An aspartate in a surface loop of Methylophaga dephospho-CoA kinase lay near the middle of the modelled binding site, which also took in nearby strands and helices. The binder was a 116-residue nanobody. All structures and effects on binding described here came from computation, not experiment.

Target: MLRVGLTGGAASGKSTVCKLLAEGGAKIIDADRLAKELSAPDQPAWRSILQTFGNQYALDDGQLDRKALRELIFTDEAARSKLEQILHPPIRKAIIAQMHNATADLVVIAVPLLIEAQMQDLFDRILVITADDKVKQQRLQQRDAISPQLARQILNAQIDEQRRLHYADDIIDNNHSQHALASQVEMLLKVYRQHCHFNKPAQ

Starting nanobody: QVQLQESGGGLVQPGGSLRLSCAASGDISGLFNTGWYRQSPGKQRELVATINSYGITYHVYSVKGRFTISRENAKNAWYLQMNSLKPEDTGVYYCHAKDEDKRNSWGQGTQVTVSS

Computed backbone of the complex, before any changes:
Amino acid sequence: MLRVGLTGGAASGKSTVCKLLAEGGAKIIDADRLAKELSAPDQPAWRSILQTFGNQYALDDGQLDRKALRELIFTDEAARSKLEQILHPPIRKAIIAQMHNATADLVVIAVPLLIEAQMQDLFDRILVITADDKVKQQRLQQRDAISPQLARQILNAQIDEQRRLHYADDIIDNNHSQHALASQVEMLLKVYRQHCHFNKPAQ
Amino acid sequence: QVQLQESGGGLVQPGGSLRLSCAASGDISGLFNTGWYRQSPGKQRELVATINSYGITYHVYSVKGRFTISRENAKNAWYLQMNSLKPEDTGVYYCHAKDEDKRNSWGQGTQVTVSS
Repeated sequence: MLRVGLTGGAASGKSTVCKLLAEGGAKIIDADRLAKELSAPDQPAWRSILQTFGNQYALDDGQLDRKALRELIFTDEAARSKLEQILHPPIRKAIIAQMHNATADLVVIAVPLLIEAQMQDLFDRILVITADDKVKQQRLQQRDAISPQLARQILNAQIDEQRRLHYADDIIDNNHSQHALASQVEMLLKVYRQHCHFNKPAQ
Repeated sequence: QVQLQESGGGLVQPGGSLRLSCAASGDISGLFNTGWYRQSPGKQRELVATINSYGITYHVYSVKGRFTISRENAKNAWYLQMNSLKPEDTGVYYCHAKDEDKRNSWGQGTQVTVSS
């Protein structure tokens, strides 16, 4: 089993690459989905979040007001740190369990804040999806229908691209056409599959 | 632990070419990622190019089409061919390697100066 941690800045194209990898037979694990499950009503993280930030972040049905929390953490660095401290330990544990239970030869775990959360040690390889800051900003504004100012704040809350690329074992460049992106993913799938067939992981 | 040594730096005119070499003290076939960084005067160190253990390359936009990274496992070395050099390419160039345990190795740096 090859365990790949996939990351990249906001609007770098992580979901598109995940779809292409899945079409090529990779098992995809989405850490954002895990985070939602782990912070569902009455979960330990749900209780800790409300104890830390206040019950105003609970909606009438008991769900967290995730939009309000996301806005808080992009504008308040101390709040972001507190929320991350609550969520990262159970997310890390859930990723380990999902990888242990996976039956696929290639598992790709999408973790948007992989390096910020210091989760690199969970994976055999780190795959970074990269794009220019201007490209990411424009895509983020269009995708999320947000102001240029909020888009810049979201990107600035993440580590810079040079630091992200430093941790990469593999890089996919999403500054060009969809065809160019698909070609890079196809090449990477071929070599990842060769690794899975001929190599045993170091114990 | 792998020790790295750069060579091939120097003074060159704009439009000229240089080839940087990184020699490793041991077998590089197990290195997951190998590459080149540079530090220009007054700027932070930045990635220039990488070549992973599968031979897949990445070049930053500012050097794309002008610089080419390559790797020779049999010679325990990797290279940066730098063509169409510009004054903004001036800086100290460092080779870098990352092994399967995520440990980083750095060279001492070699000066590249592009001026008329």

Each candidate was built on and compared with the template, the best design up to that point. All mutations were in the nanobody, which is numbered sequentially rather than by an antibody scheme.

## Candidate 1

Y58->N replaced a CDR2 tyrosine that lay against target T130, L165, I171 and D173. Predicted affinity decreased sharply. No reliable binding pose emerged, probably because a small polar amide could not cover this partly hydrophobic patch.

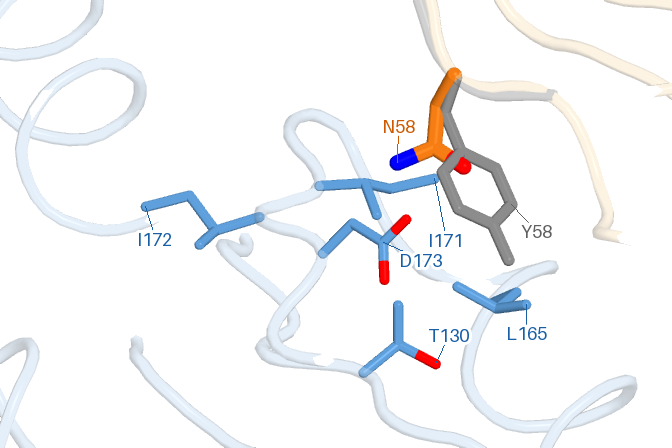
Y58->N overlaid on the template pose near target T130, L165, I171 and D173, with the old side chain gray, the new one orange and target residues blue. Throughout, dashed lines are the polar contacts of just the one model drawn; only those that persist from model to model count as bonds in the text.

## Candidate 2

Y58->M + K102->V changed the same tyrosine and a CDR3 lysine that bonded to the target's D124 backbone and paired with D169. The modelled interface deteriorated greatly. The nanobody could not be placed with confidence, and either mutation may have been responsible.

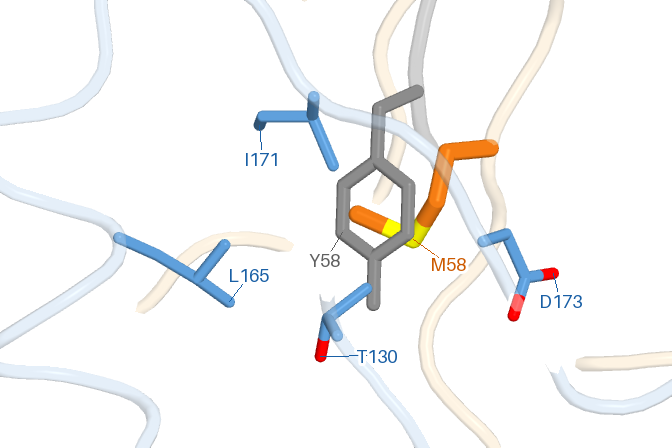
Y58->M beside target T130, L165, I171 and D173.

## Candidate 3

Y58->V + K102->R again altered the residues facing the target's I171 patch and D169. Predicted affinity was far lower. R102 reached the backbone of target Q120, F123 and D124 and still paired with D169, but V58 retained only I171. Other CDR2 contacts with target D170 and R125 disappeared, suggesting that the tyrosine had steadied the loop.

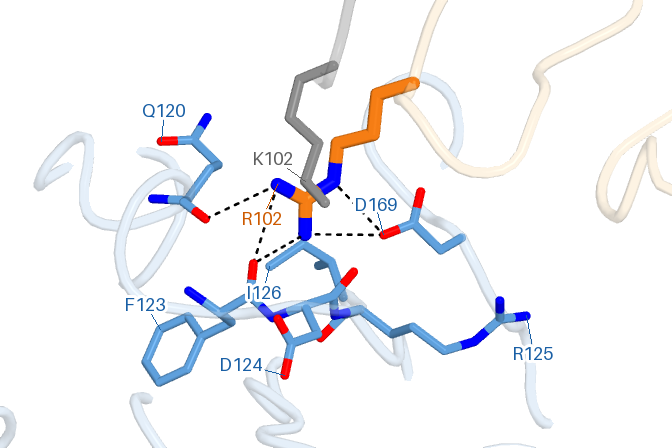
K102->R beside target Q120, F123, D124 and D169.

## Candidate 4

N52->Y + H96->N replaced a CDR2 asparagine hydrogen-bonded to target D170 and a CDR3 histidine resting on target H166. The candidate was expected to be a much weaker binder. Its pose was uncertain; crowding by the tyrosine and loss of the histidine ring were both plausible causes.

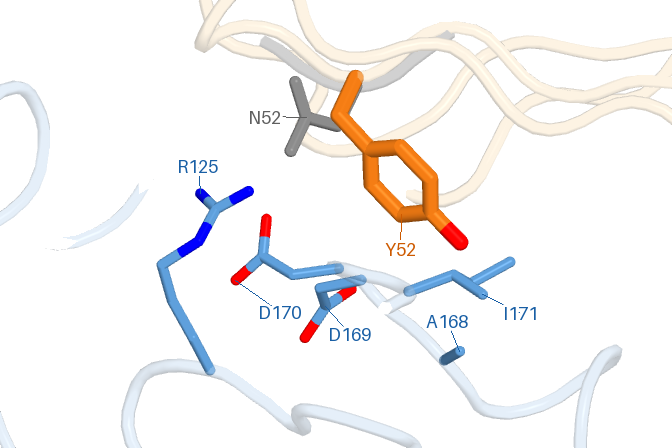
N52->Y overlaid on the template pose near target R125, D169 and D170.

## Candidate 5

T50->I + N52->D changed a CDR2 threonine that grazed target I171, along with the asparagine bonded to D170. Predicted affinity decreased steeply. No dependable pose was found. D52 may have been repelled by target D169 and D170, although I50 could also have contributed.

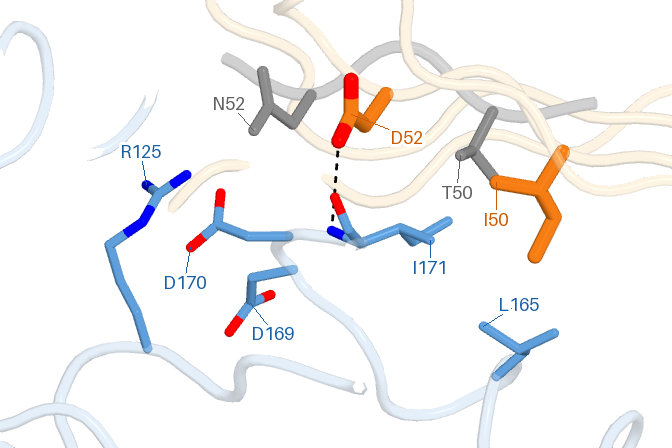
T50->I + N52->D near target D169, D170 and I171.

## Candidate 6

Y54->F removed the hydroxyl from a CDR2 ring packed against target R125, V191 and Y192. The modelled interface improved, and this design became the template. F54 kept those partners and added H195, while nanobody K102 traded its D124 backbone bond for contact with target Q120. A less polar ring probably suited this largely hydrophobic helix face.

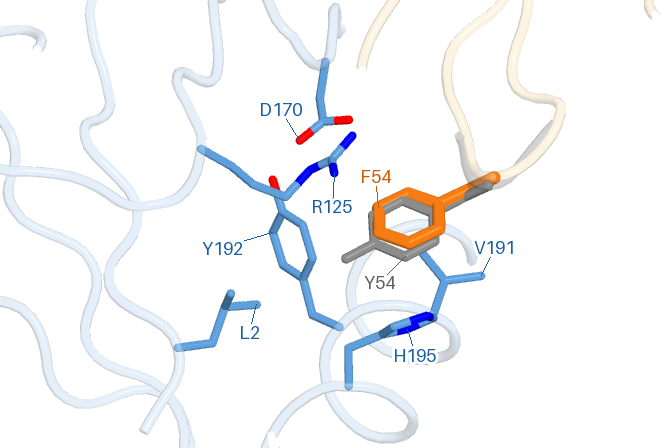
Y54->F beside target R125, V191, Y192 and H195.

## Candidate 7

N52->S shortened the side chain bonded to target D170. The mutation was expected to hurt considerably. S52 made no persistent contact, nanobody S53 and F54 let go of target R125, and F54 also lost Y192. Serine was apparently too short to anchor the loop.

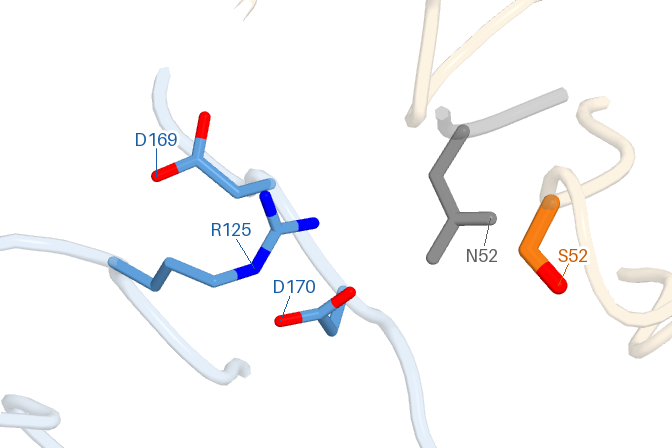
N52->S near target R125, D169 and D170.

## Candidate 8

N52->G removed that D170-binding side chain altogether. Predicted affinity was much lower. The model settled on no convincing pose, consistent with the asparagine holding CDR2 in place.

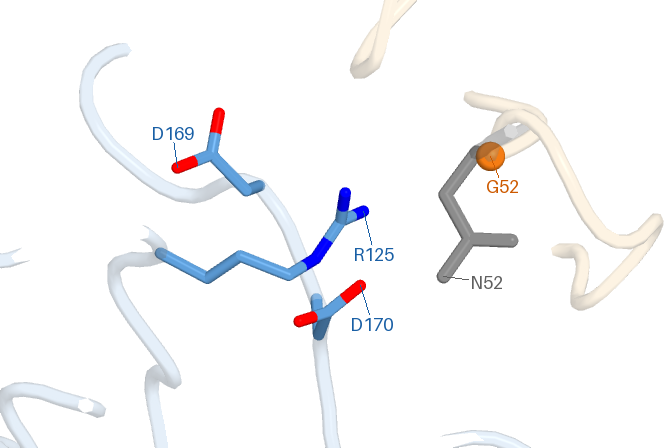
N52->G overlaid on the template pose near target R125, D169 and D170.

## Candidate 9

N33->R + K102->R placed arginines in CDR1 and CDR3. N33 had bonded to the target's A168 backbone and touched D169; K102 now touched Q120 and I126 and bonded to the F123 backbone. Predicted affinity increased, and both mutations were carried forward.

R33 bonded to the backbone of target L165, H166 and A168, while R102 bonded to that of F123 and D124 and paired with D169. Nanobody I56 also gained target L188. Arginine is well suited to exposed carbonyls at a helix end, as around H166, but neither mutation was tested alone.

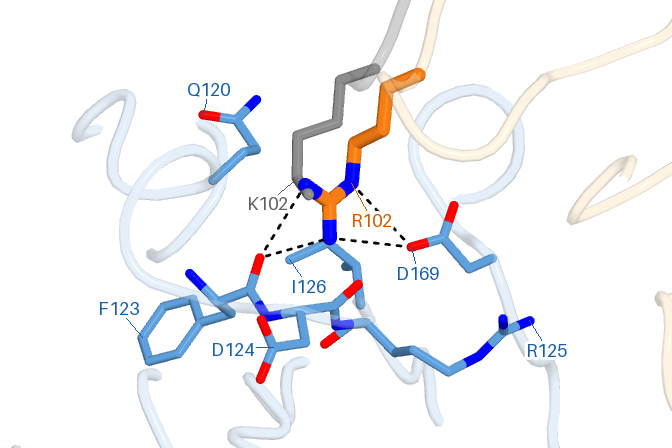
K102->R beside target F123, D124, I126 and D169.

## Candidate 10

F32->K replaced a CDR1 ring lying on target R125 and D169. The candidate was expected to be a stronger binder and became the template. K32 formed a salt bridge with D169, bonded to the D124 backbone and engaged R125 through its own backbone. Nanobody R33 and R102 gained contacts with target D169 and Q120, respectively. Positive charge seemed to match this acidic stretch better than a ring.

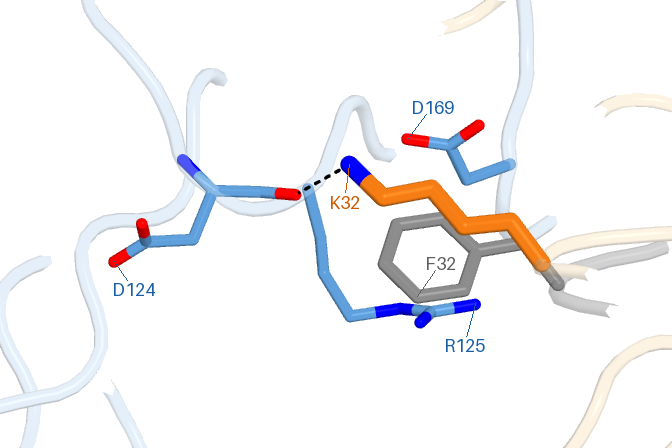
F32->K beside target D124, R125 and D169.

## Candidate 11

I56->V + Y58->R changed a CDR2 isoleucine touching target M187 and L188, and the tyrosine on the I171 patch. The modelled interface deteriorated severely. V56 exchanged L188 for V191, while R58 paired with D173 but lost T130 and L165. The new salt bridge apparently did not make up for the lost packing.

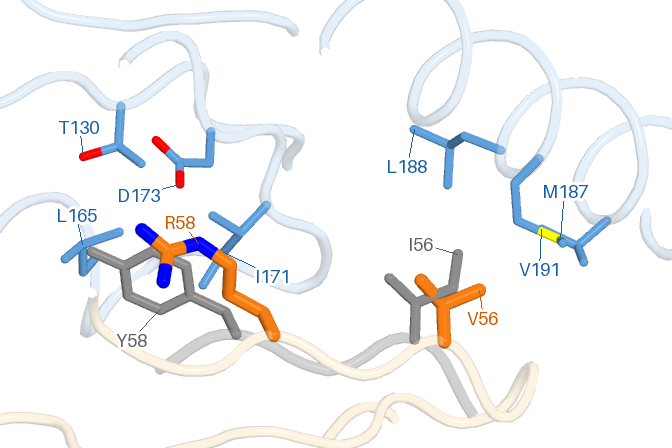
I56->V + Y58->R near target L165, I171, D173, M187 and L188.

## Candidate 12

K32->Y + R33->A replaced the lysine engaging target D124, R125 and D169, and the arginine bonded to the L165, H166 and A168 backbone. Predicted affinity was far lower. Y32 merely rested on R125 and D169, and A33 only brushed D169. Losing charge and hydrogen bonds together was the likely cause.

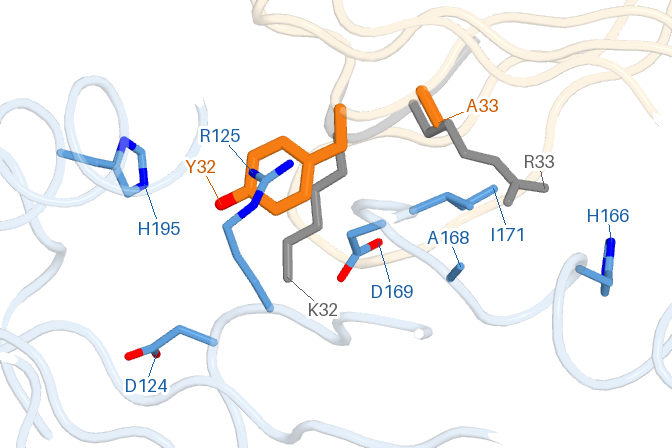
K32->Y + R33->A near target D124, R125, H166, A168 and D169.

## Candidate 13

F54->R put a charge in place of the ring contacting target R125, V191, Y192 and H195. A much weaker binder was predicted. R54 touched only V191 and F198, nanobody S53 lost its R125 bond, and nanobody K98 lost its salt bridge with target D169. Repulsion from R125 may have compounded the loss of packing.

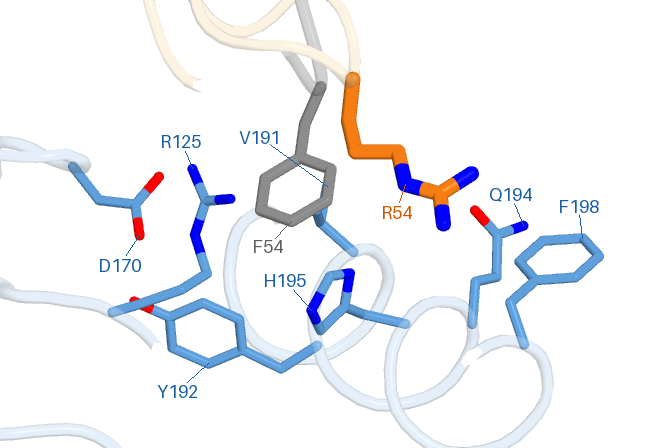
F54->R near target R125, V191, Y192, H195 and F198.

## Candidate 14

F54->L exchanged the same ring for an aliphatic side chain. Predicted affinity decreased. L54 kept all the same partners, so the contacts did not explain the result; a flat ring may simply have fitted more closely.

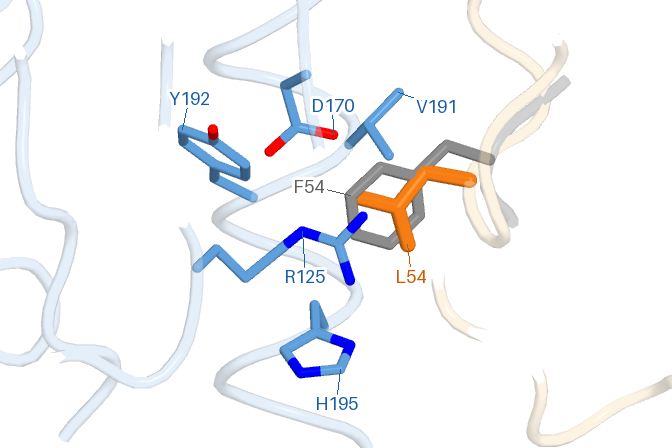
F54->L beside target R125, V191, Y192 and H195.

## Candidate 15

R102->A truncated the arginine that bonded to the backbone of target Q120, F123 and D124, touched I126 and paired with D169. Predicted affinity was essentially unchanged, and the template kept R102. A102 made no lasting contact, implying that the arginine added little here, perhaps because nanobody K32 also engaged D124 and D169.

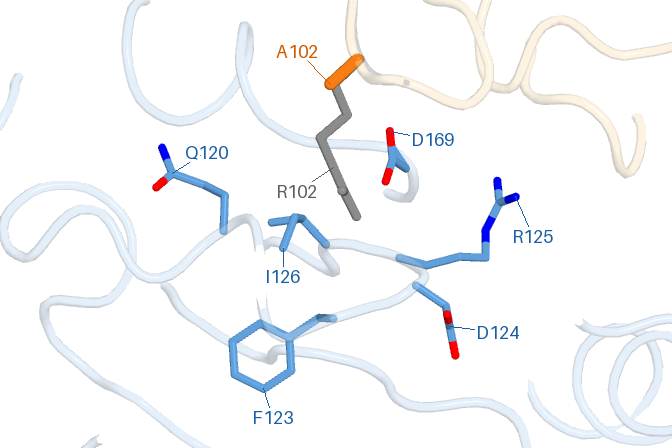
R102->A near target Q120, F123, D124, I126 and D169.

## Candidate 16

R33->G + F54->W removed the arginine bonded to the target backbone around H166 and enlarged the ring on V191 and Y192. The pair was expected to hurt. G33 had no stable contact, whereas W54 kept the ring's partners and added a hydrogen bond to H195. The missing arginine was the likelier cause, though tryptophan was never tested alone.

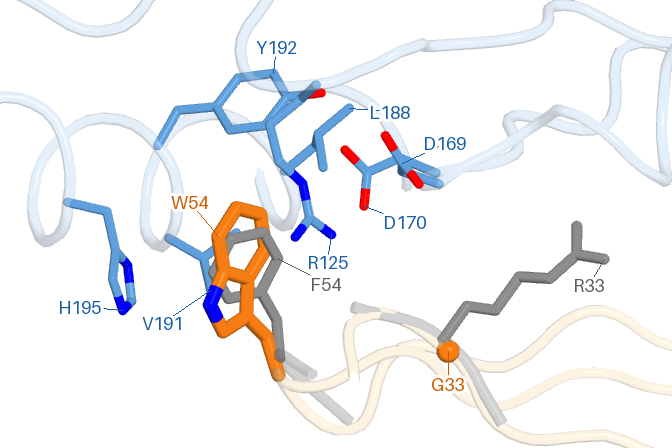
R33->G + F54->W near target R125, D169, V191, Y192 and H195.

## Candidate 17

K32->Y + T50->W replaced the lysine paired with target D169 and the threonine that skimmed I171. The modelled interface deteriorated greatly. Y32 touched only R125, and W50 lay against D169, D170 and I171. Nanobody R33, S53 and I56 lost contacts with target D169, R125 and L188, respectively. Lost charge, added bulk or both may have unsettled the loops.

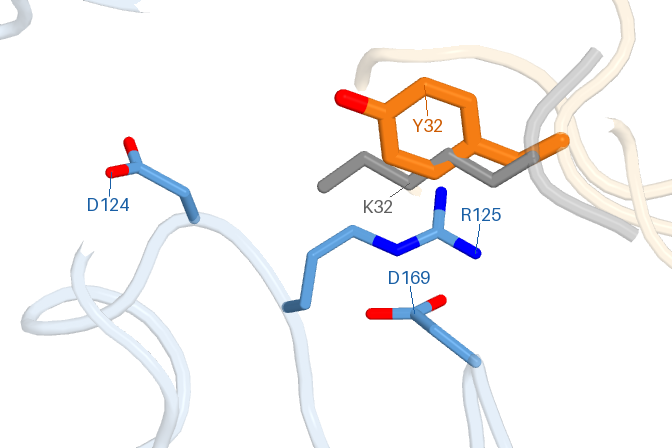
K32->Y beside target D124, R125 and D169.

## Final design and target preferences

The best design was candidate 10, carrying F32->K + N33->R + Y54->F + K102->R. Its interface was modelled with confidence, and its predicted affinity was far higher than that of the starting nanobody.

Final nanobody: QVQLQESGGGLVQPGGSLRLSCAASGDISGLKRTGWYRQSPGKQRELVATINSFGITYHVYSVKGRFTISRENAKNAWYLQMNSLKPEDTGVYYCHAKDEDRRNSWGQGTQVTVSS

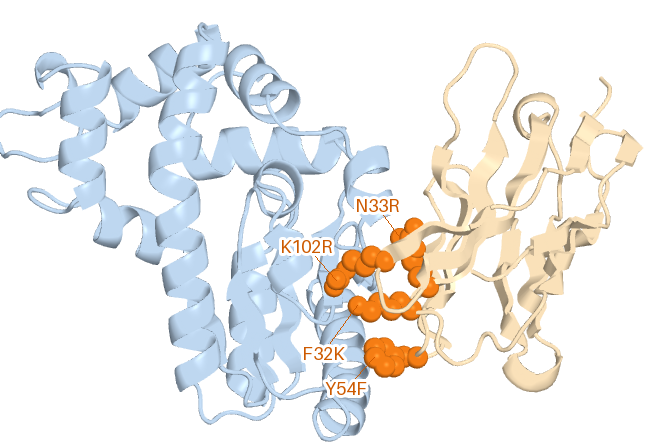
The final complex, with the target pale blue, the nanobody pale orange and side chains differing from the start as orange spheres.

The predictions favored basic hydrogen-bond donors facing target D169 and the nearby backbone: lysine at nanobody position 32 and probably arginine at 33. Position 102 tolerated alanine despite the arginine's extensive contacts. In CDR2, they favored asparagine at 52 to reach target D170, phenylalanine at 54 against V191 and Y192, and tyrosine at 58 across L165 and I171. Nanobody Y37, L47, S53, K64, K98 and W106 also contacted the target but were never varied.

The predictions argued against shortening N52, placing a positive charge at 54 beside target R125, or replacing Y58, whose every substitution came with a large loss. Larger residues at 50 and tyrosine at 32 also fared poorly, but were tested only alongside another mutation.